The target is an SMI1/KNR4 family protein from Enterobacter: MKYFLPILHTKRSGILTIDDYYKDLVVNKKILAENFIPFAIDGGGFPYCVGINDGAVCFCDLENQEEIYLEPNFEIFIGKIIPQDKAW

The starting binder is a 120-residue nanobody: DVQLVESGGGLVQAGGSLGLSCAASGTSAGYFKVGWYRQAPGKQREMVATSSRTGMTKYADSAKGRFTISRDNAKNTVYLQMNSLKPEDTAVYYCNYVQYVSSNYYEDYWGQGTQVTVSS

The predicted pose of the binder on its target:
């Protein structure tokens, strides 16, 4: 996972937001169903999504059209991607 | 207990169309990876079309452009629209539901199949 998508669009950064990815993947291209929210991307720009209805987190391999099921909810997912050795 | 019932099979002439349905019962509310597979006599079962939980679809090369998988989650039903049918499409068609429990564990379910026969 490369980074979390921002909620607010900033024109100066060129970084795409959650809304930009939702509009592209769900609304425009209709690659993903309406009940899924992209919230992060990997190095290839493929999205990590959370399902509104089930809360589950997945990774979407848009090249192979495959969903990789990751965790049953976002809290568990976040707990696994922030290693205990990553000090604040 | 999850049960899947396929319907919509039958005899159709080459070039014709057929719509298959798969109704699921005994599931809780949730989204599944779903798929259609087929098995012709003397051949191994092969993937025809799948739809991920997120709605991403994948088709076998032999089905691309002719077949469309879709679903109605409110009815717990998955569909396969088959157009421009060929005699080579003759097979028993099975629906498949996959329920992931964790990243390393899933349960899958299969229907009993519905026969599709395409005459030349």
């Amino acid at each position: 996972m490369k980074y979390f998508l921002p909620i607010l669009h900033t024109k100066r950064s060129g970084i795409l937001t959650i809304d930009d990815y939702y509009k592209d993947l769900v609304v425009n291209k209709k690659i993903l169903a309406e009940n899924f929210i992209p919230f992060a991307i990997d190095g290839g720009g493929f999205p990590y999504c959370v399902g509104i209805n089930d809360g589950a987190v997945c990774f979407c391999d848009l090249e192979n059209q495959e969903e990789i099921y990751l965790e049953p909810n976002f809290e568990i997912f976040i707990g696994k991607i922030i290693p205990q050795d990553k000090a604040w | 207990d999850v049960q899947l019932v396929e319907s919509g099979g039958g005899l159709v002439q080459a070039g014709g169309s057929l719509g298959l349905s798969c109704a699921a019962s005994g599931t809780s509310a949730g989204y599944f990876k779903v798929g259609w597979y087929r098995q012709a006599p003397g051949k191994q079962r092969e993937m025809v079309a799948t739809s991920s939980r997120t709605g991403m679809t994948k088709y076998a090369d032999s089905a691309k452009g002719r077949f469309t998988i879709s679903r109605d989650n409110a009815k717990n039903t998955v569909y396969l629209q088959m157009n421009s049918l060929k005699p080579e499409d003759t097979a028993v068609y099975y629906c498949n539901y996959v329920q992931y429990v964790s990243s390393n564990y899933y349960e899958d379910y299969w229907g009993q199949g519905t026969q599709v026969t395409v005459s030349s």

The site lies on several target strands and neighboring loops. It combines nonpolar and aromatic residues, including Ile31, Phe36, Cys58, Cys60 and Tyr69, with acidic ones such as Asp54, Glu66 and Glu67. Numbering runs sequentially along each chain, without an antibody scheme.

Every structure here, and every gain, loss or tie, is computed rather than measured. Each trial mutates the incumbent, the best design so far. Initially this is the starting nanobody, which has no reliable placement on the target.

## Trial 1: S52T, R53F, K58M

What happens when S52T, R53F and K58M alter the binder's second binding loop, CDR2?

Prediction: Computed binding goes down, and the incumbent stays. The mutations add a methyl group and replace two positive side chains with nonpolar ones. Neither design has a dependable pose, so contacts cannot explain the loss.

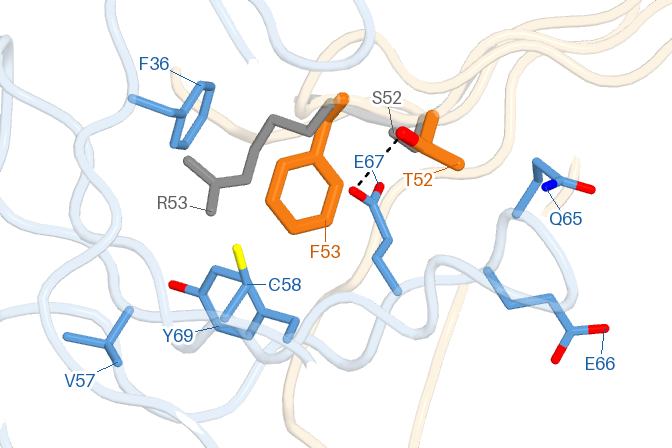
R53F and S52T are shown with target Phe36, Cys58 and Glu67, with old side chains gray, new ones orange and target residues blue. These views use one predicted model apiece and draw its polar contacts as dashes; some don't hold up in repeat predictions, and the text doesn't count them.

## Trial 2: Y31T, M56R, K58R

How does the binder fare with Y31T in CDR1, plus M56R and K58R in CDR2?

Prediction: The combination is expected to hurt and is dropped. An aromatic ring disappears, a nonpolar position becomes charged, and one base replaces another. With placement still uncertain, the cause remains open.

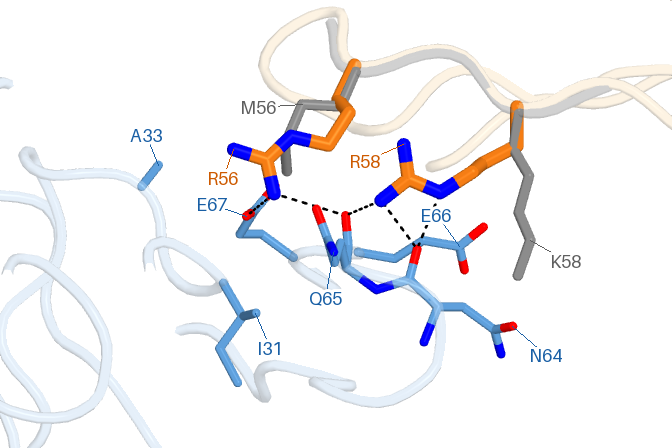
M56R and K58R appear with target Ile31, Gln65 and Glu66, the old binder overlaid on the new pose.

## Trial 3: R53N, T54W, S102F

Do R53N and T54W in CDR2, with S102F in CDR3, help or hurt?

Prediction: They are expected to hurt, so the starting design remains. Two large aromatics add surface that could be buried, but no credible interface emerges to interpret.

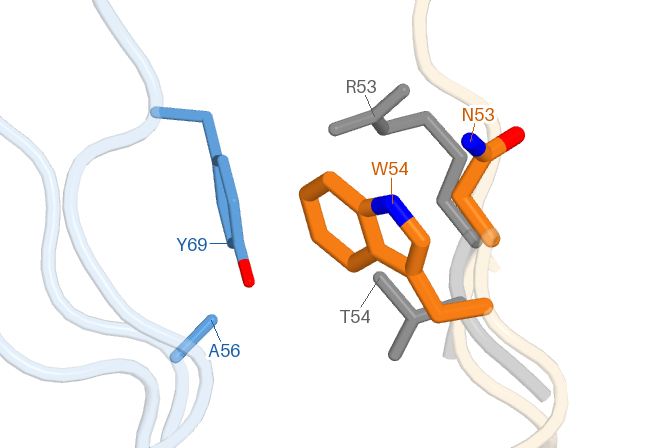
T54W and R53N appear with target Ala56 and Tyr69, the old binder overlaid on the new pose.

## Trial 4: T57I, S103P

What follows from pairing T57I in CDR2 with S103P in CDR3?

Prediction: Computed binding is essentially unchanged, and neither mutation is kept. Two hydroxyls are removed and proline restricts the backbone, yet the binder's position stays unresolved.

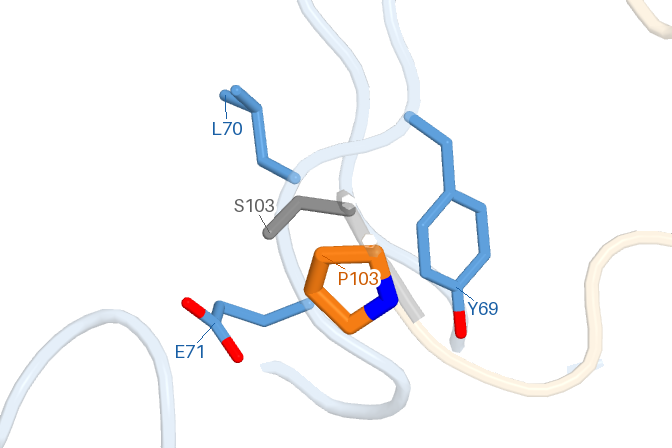
S103P is shown with target Tyr69, Leu70 and Glu71.

## Trial 5: T54K, S102P

What about a positive charge in CDR2, T54K, and a proline in CDR3, S102P?

Prediction: Computed binding falls, leaving the incumbent in place. Lysine can in principle pair with the target's acids, but there is no trustworthy pose to show what either mutation does.

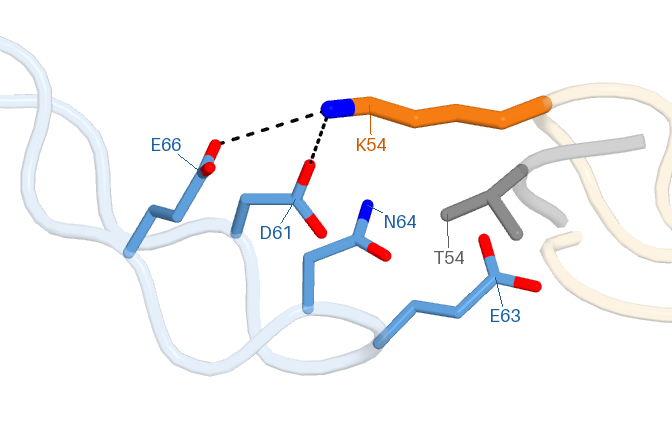
T54K appears with target Asp61, Glu63 and Glu66, the old binder overlaid on the new pose.

## Trial 6: M56L

Does exchanging one nonpolar CDR2 side chain for another, M56L, matter?

Prediction: Computed binding goes up, making this the incumbent. A defined pose appears, with binder Leu56 against target Ile31, Leu32, Cys60, Leu62, Gln65 and Glu66. This lone mutation earns the credit. Branched, less flexible leucine may fit the partly nonpolar patch better, although methionine's contacts are unknown.

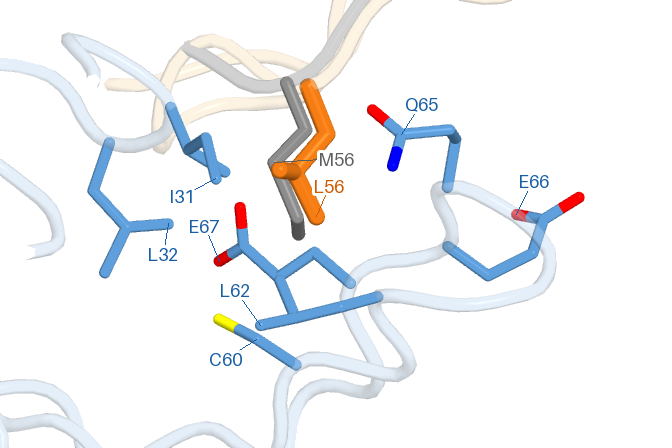
M56L is shown with target Ile31, Leu32, Cys60 and Leu62.

## Trial 7: Y31A, S103P

How does S103P in CDR3 fare alongside Y31A in CDR1?

Prediction: The pair is expected to help, and both are carried forward. Binder Tyr31 rests against target Asp54, whereas its alanine replacement has no lasting contact. Binder Ser103 only grazes target Tyr69 and Leu70, while proline sits against both and Glu71. Elsewhere, binder Phe32 gains target Glu67, Ile68 and Tyr69, and binder Leu56 loses its packing against target Ile31.

Proline's ring may supply useful packing once the binder is seated, which would fit the neutral result in trial 4. Neither trial isolates it, however.

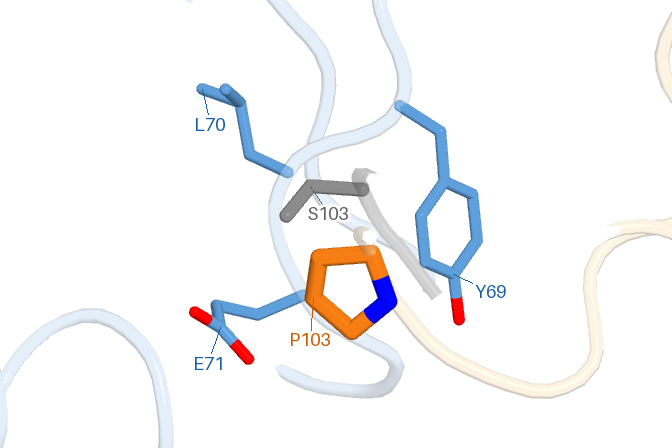
S103P appears beside target Tyr69, Leu70 and Glu71.

## Trial 8: T54M, L56S

What if CDR2 takes a longer side chain through T54M and a smaller one through L56S?

Prediction: Computed binding drops sharply, and the incumbent stands. Binder Thr54 nestles against target Phe36, Cys60 and Glu67, hydrogen-bonding to Glu67 and, backbone to backbone, to Ala33. Binder Leu56 covers the adjoining patch. The variant has no reliable pose, plausibly because methionine lacks threonine's hydroxyl and serine lacks leucine's nonpolar bulk.

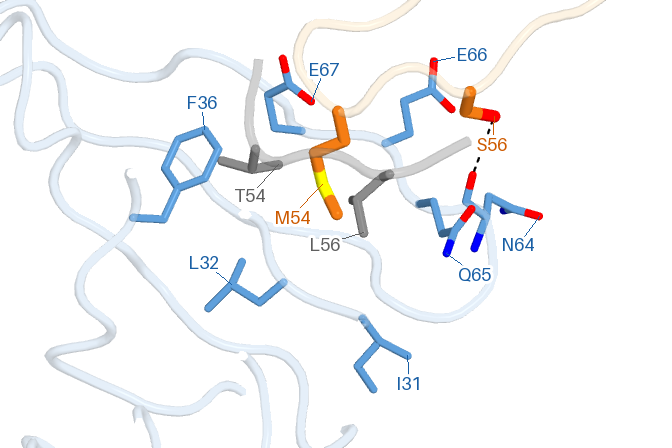
T54M and L56S are shown with target Leu32, Phe36 and Glu67.

## Trial 9: S52G, R53I

Which way does binding move when S52G and R53I remove two polar side chains from CDR2?

Prediction: Computed binding rises, and both mutations join the incumbent. Binder Ser52 hydrogen-bonds to target Glu67, which glycine merely brushes. Binder Arg53 forms salt bridges with target Asp54 and Glu67. Isoleucine gives these up, retains contact with target Phe36 and the backbone bond to Glu67, and adds packing against Cys58 and Tyr69. Binder Thr54 also reaches target Cys58, while binder Phe32 loses its contacts.

Nonpolar packing may be worth more here than salt bridges, which compete with water, but the two mutations' shares cannot be separated.

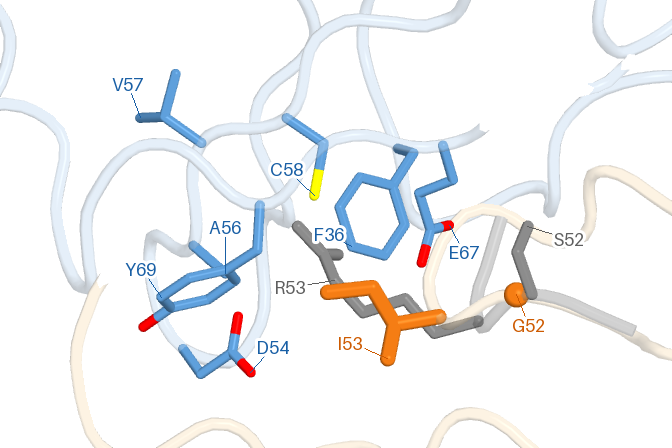
R53I and S52G are shown with target Phe36, Asp54, Cys58, Glu67 and Tyr69.

## Trial 10: T54Y, L56R, P103L

What comes of larger side chains, T54Y and L56R in CDR2 and P103L in CDR3?

Prediction: They are expected to hurt badly and are discarded. In the incumbent, Thr54 and Leu56 both lie against target Cys60 and Glu67, while binder Pro103 makes only light contact. The variant cannot be placed reliably. As in trial 8, disturbing the closely fitted CDR2 pair is a likely cause.

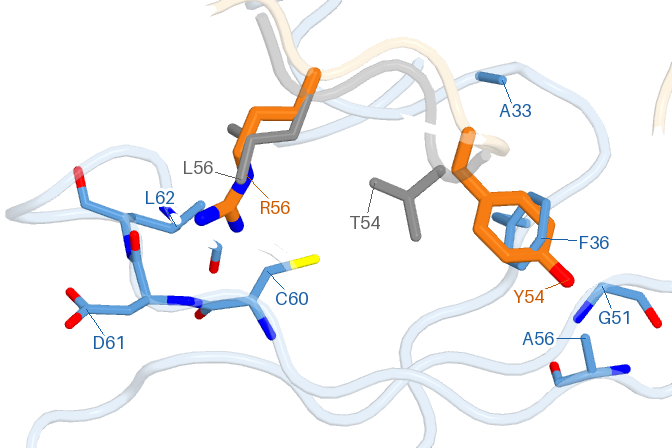
T54Y and L56R appear with target Phe36, Cys60 and Leu62, the variant overlaid on the earlier pose.

## Trial 11: G52L, I53V, Y100L

How do the aliphatic substitutions G52L and I53V in CDR2 and Y100L in CDR3 perform?

Prediction: Computed binding falls steeply, and none is retained. The pose becomes uncertain. Leucine may crowd the spot where binder Gly52 skims target Glu67, while the other mutations alter two side chains that lean on target Tyr69. Any of the three could contribute.

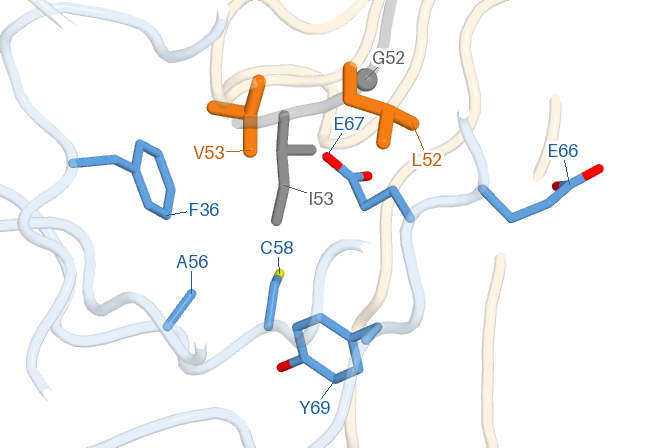
I53V and G52L appear with target Phe36, Cys58 and Glu67, the variant overlaid on the earlier pose.

## Trial 12: A31R, F32I, Y106E

What is the effect of A31R and F32I in CDR1 together with Y106E in CDR3?

Prediction: This set is expected to help and becomes the incumbent. Where binder Ala31 hardly reaches target Asp54, arginine forms a salt bridge with it. It also hydrogen-bonds to target Tyr69 and the backbones of Asp54 and Pro72, and lies along Ala56, Tyr69 and Pro72. Binder Lys58 and Tyr100 gain hydrogen bonds to the target's Asn64 backbone and Glu67, respectively, though binder Ile53 and Lys58 lose some packing.

Binder positions 32 and 106 make no persistent contact before or after. Arginine's reach and charge are thus the likeliest explanation, although it is not tested alone.

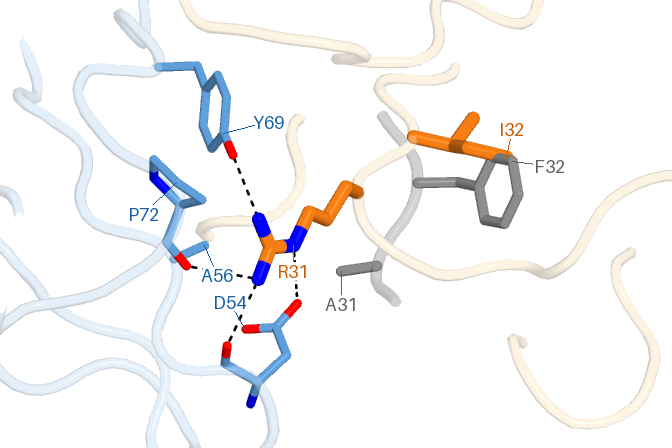
A31R and F32I are shown with target Asp54, Ala56, Tyr69 and Pro72.

## Trial 13: G55Y, Y100F

What if G55Y adds a ring to CDR2 while Y100F removes a hydroxyl from CDR3?

Prediction: Computed binding goes down, so the incumbent holds. Binder Tyr55 presses on target Ala33, which glycine only skims. Binder Phe100 still meets target Tyr69 but loses tyrosine's hydrogen bond and packing with Glu67, and binder Lys58 loses its bond to target Asn64. The lost hydrogen bonds may outweigh the packing gained at position 55 and elsewhere.

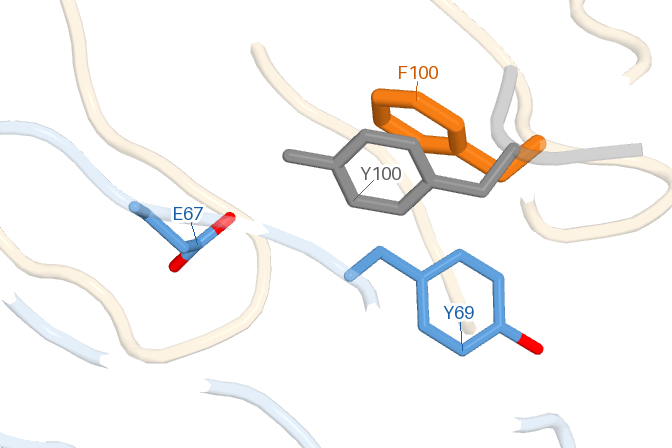
Y100F is shown with target Glu67 and Tyr69.

## Trial 14: G52N

What does G52N in CDR2 do by itself?

Prediction: It is expected to hurt severely and is not adopted. Binder Gly52 scarcely contacts target Glu67, yet asparagine leaves no dependable pose. The position may have little room, or favor a backbone shape easiest for glycine. That fits serine being tolerated, while the variants with threonine or leucine here also lose.

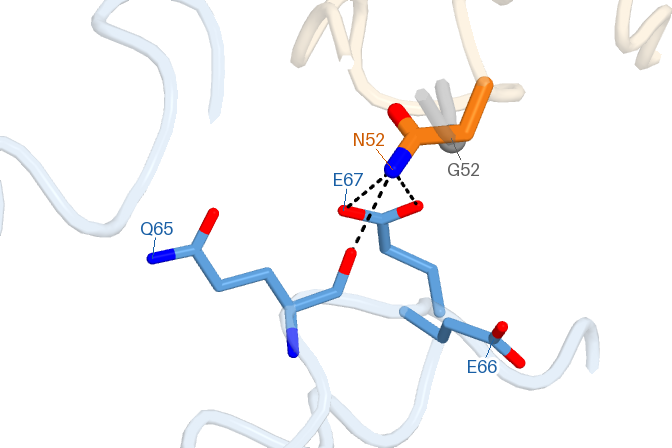
G52N is shown with target Gln65, Glu66 and Glu67.

## Trial 15: K58H, P103W

How does the interface respond to K58H in CDR2 and P103W in CDR3?

Prediction: Computed binding goes far down, and both are set aside. Binder His58 hydrogen-bonds to target Gln65 but lacks lysine's salt bridge to Glu66 and bond to the Asn64 backbone. Binder Trp103 only brushes target Tyr69, Leu70 and Lys80, in place of proline's closer fit. Histidine is probably too short and weakly charged, and tryptophan may be too bulky.

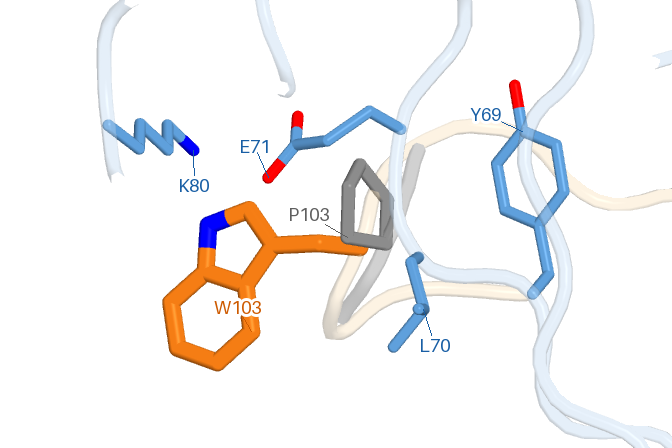
P103W is shown with target Tyr69, Leu70, Glu71 and Lys80.

## Trial 16: G55T, T57Q, Y100D

Where do G55T and T57Q in CDR2, with Y100D in CDR3, take the design?

Prediction: A large fall in computed binding leaves the incumbent unchanged. Binder Thr55 gains a hydrogen bond to the target's Ala33 backbone, and binder position 57 still just grazes target Gln65. Binder Asp100 keeps contact with target Tyr69 but loses Glu67, whose like charge may repel it. Binder Ile53, Thr54 and Lys58 also lose contacts, suggesting a wider disturbance of CDR2.

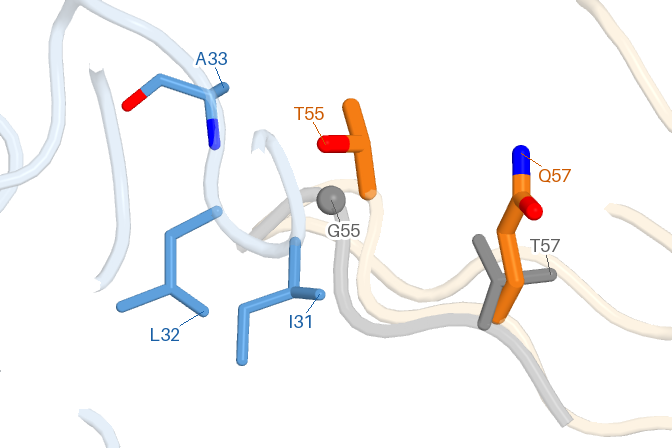
G55T and T57Q are shown with target Ile31, Leu32 and Ala33.

## Trial 17: I53F, Y100K, P103D

What results from I53F in CDR2 with Y100K and P103D in CDR3?

Prediction: These mutations are expected to hurt greatly and are rejected. The incumbent's Ile53 sits against target Phe36 and Cys58, and its Tyr100 and Pro103 against target Tyr69. The variant has no secure placement. Phenylalanine may overfill the patch, and the new charges may suit the target's ring poorly, but the causes are entangled.

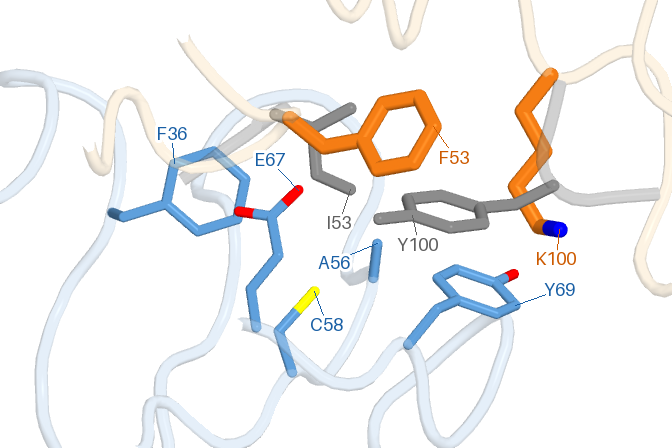
I53F and Y100K are shown with target Phe36, Cys58, Glu67 and Tyr69.

The best design overall comes from trial 12: DVQLVESGGGLVQAGGSLGLSCAASGTSAGRIKVGWYRQAPGKQREMVATSGITGLTKYADSAKGRFTISRDNAKNTVYLQMNSLKPEDTAVYYCNYVQYVSPNYEEDYWGQGTQVTVSS

It differs from the start by Y31R, F32I, S52G, R53I, M56L, S103P and Y106E. Its predicted binding is far better, and its interface is modelled with confidence.

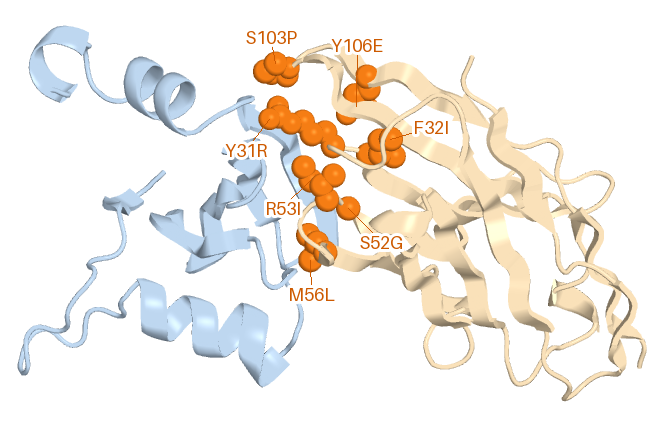
The final complex shows the target in pale blue, the binder in pale orange and side chains that differ from the start as orange spheres.

What, then, does this target want? The predictions favor a compact CDR2 against its nonpolar patch. Binder Ile53 covers target Phe36 and Cys58, binder Thr54 combines close packing with hydrogen bonds to target Glu67, and binder Leu56 rests on target Cys60. Backbone bonds to target Ile31 and Ala33 secure the loop, and glycine is favored at binder position 52. Only the preferences at 52 and 56 rest on single mutations.

Around this core, the predictions favor long positive side chains facing acids: binder Arg31 with target Asp54, and binder Lys33 and Lys58 with target Glu66. In CDR3 they favor tyrosine at 100, bonding to target Glu67, and proline at 103, with both rings against target Tyr69.

They disfavor enlarging binder position 52. With less certainty, since the mutations come in groups, they also disfavor phenylalanine at 53, bigger residues at 54 or 55, polar or charged ones at 56, and giving up Lys58, Tyr100 or Pro103.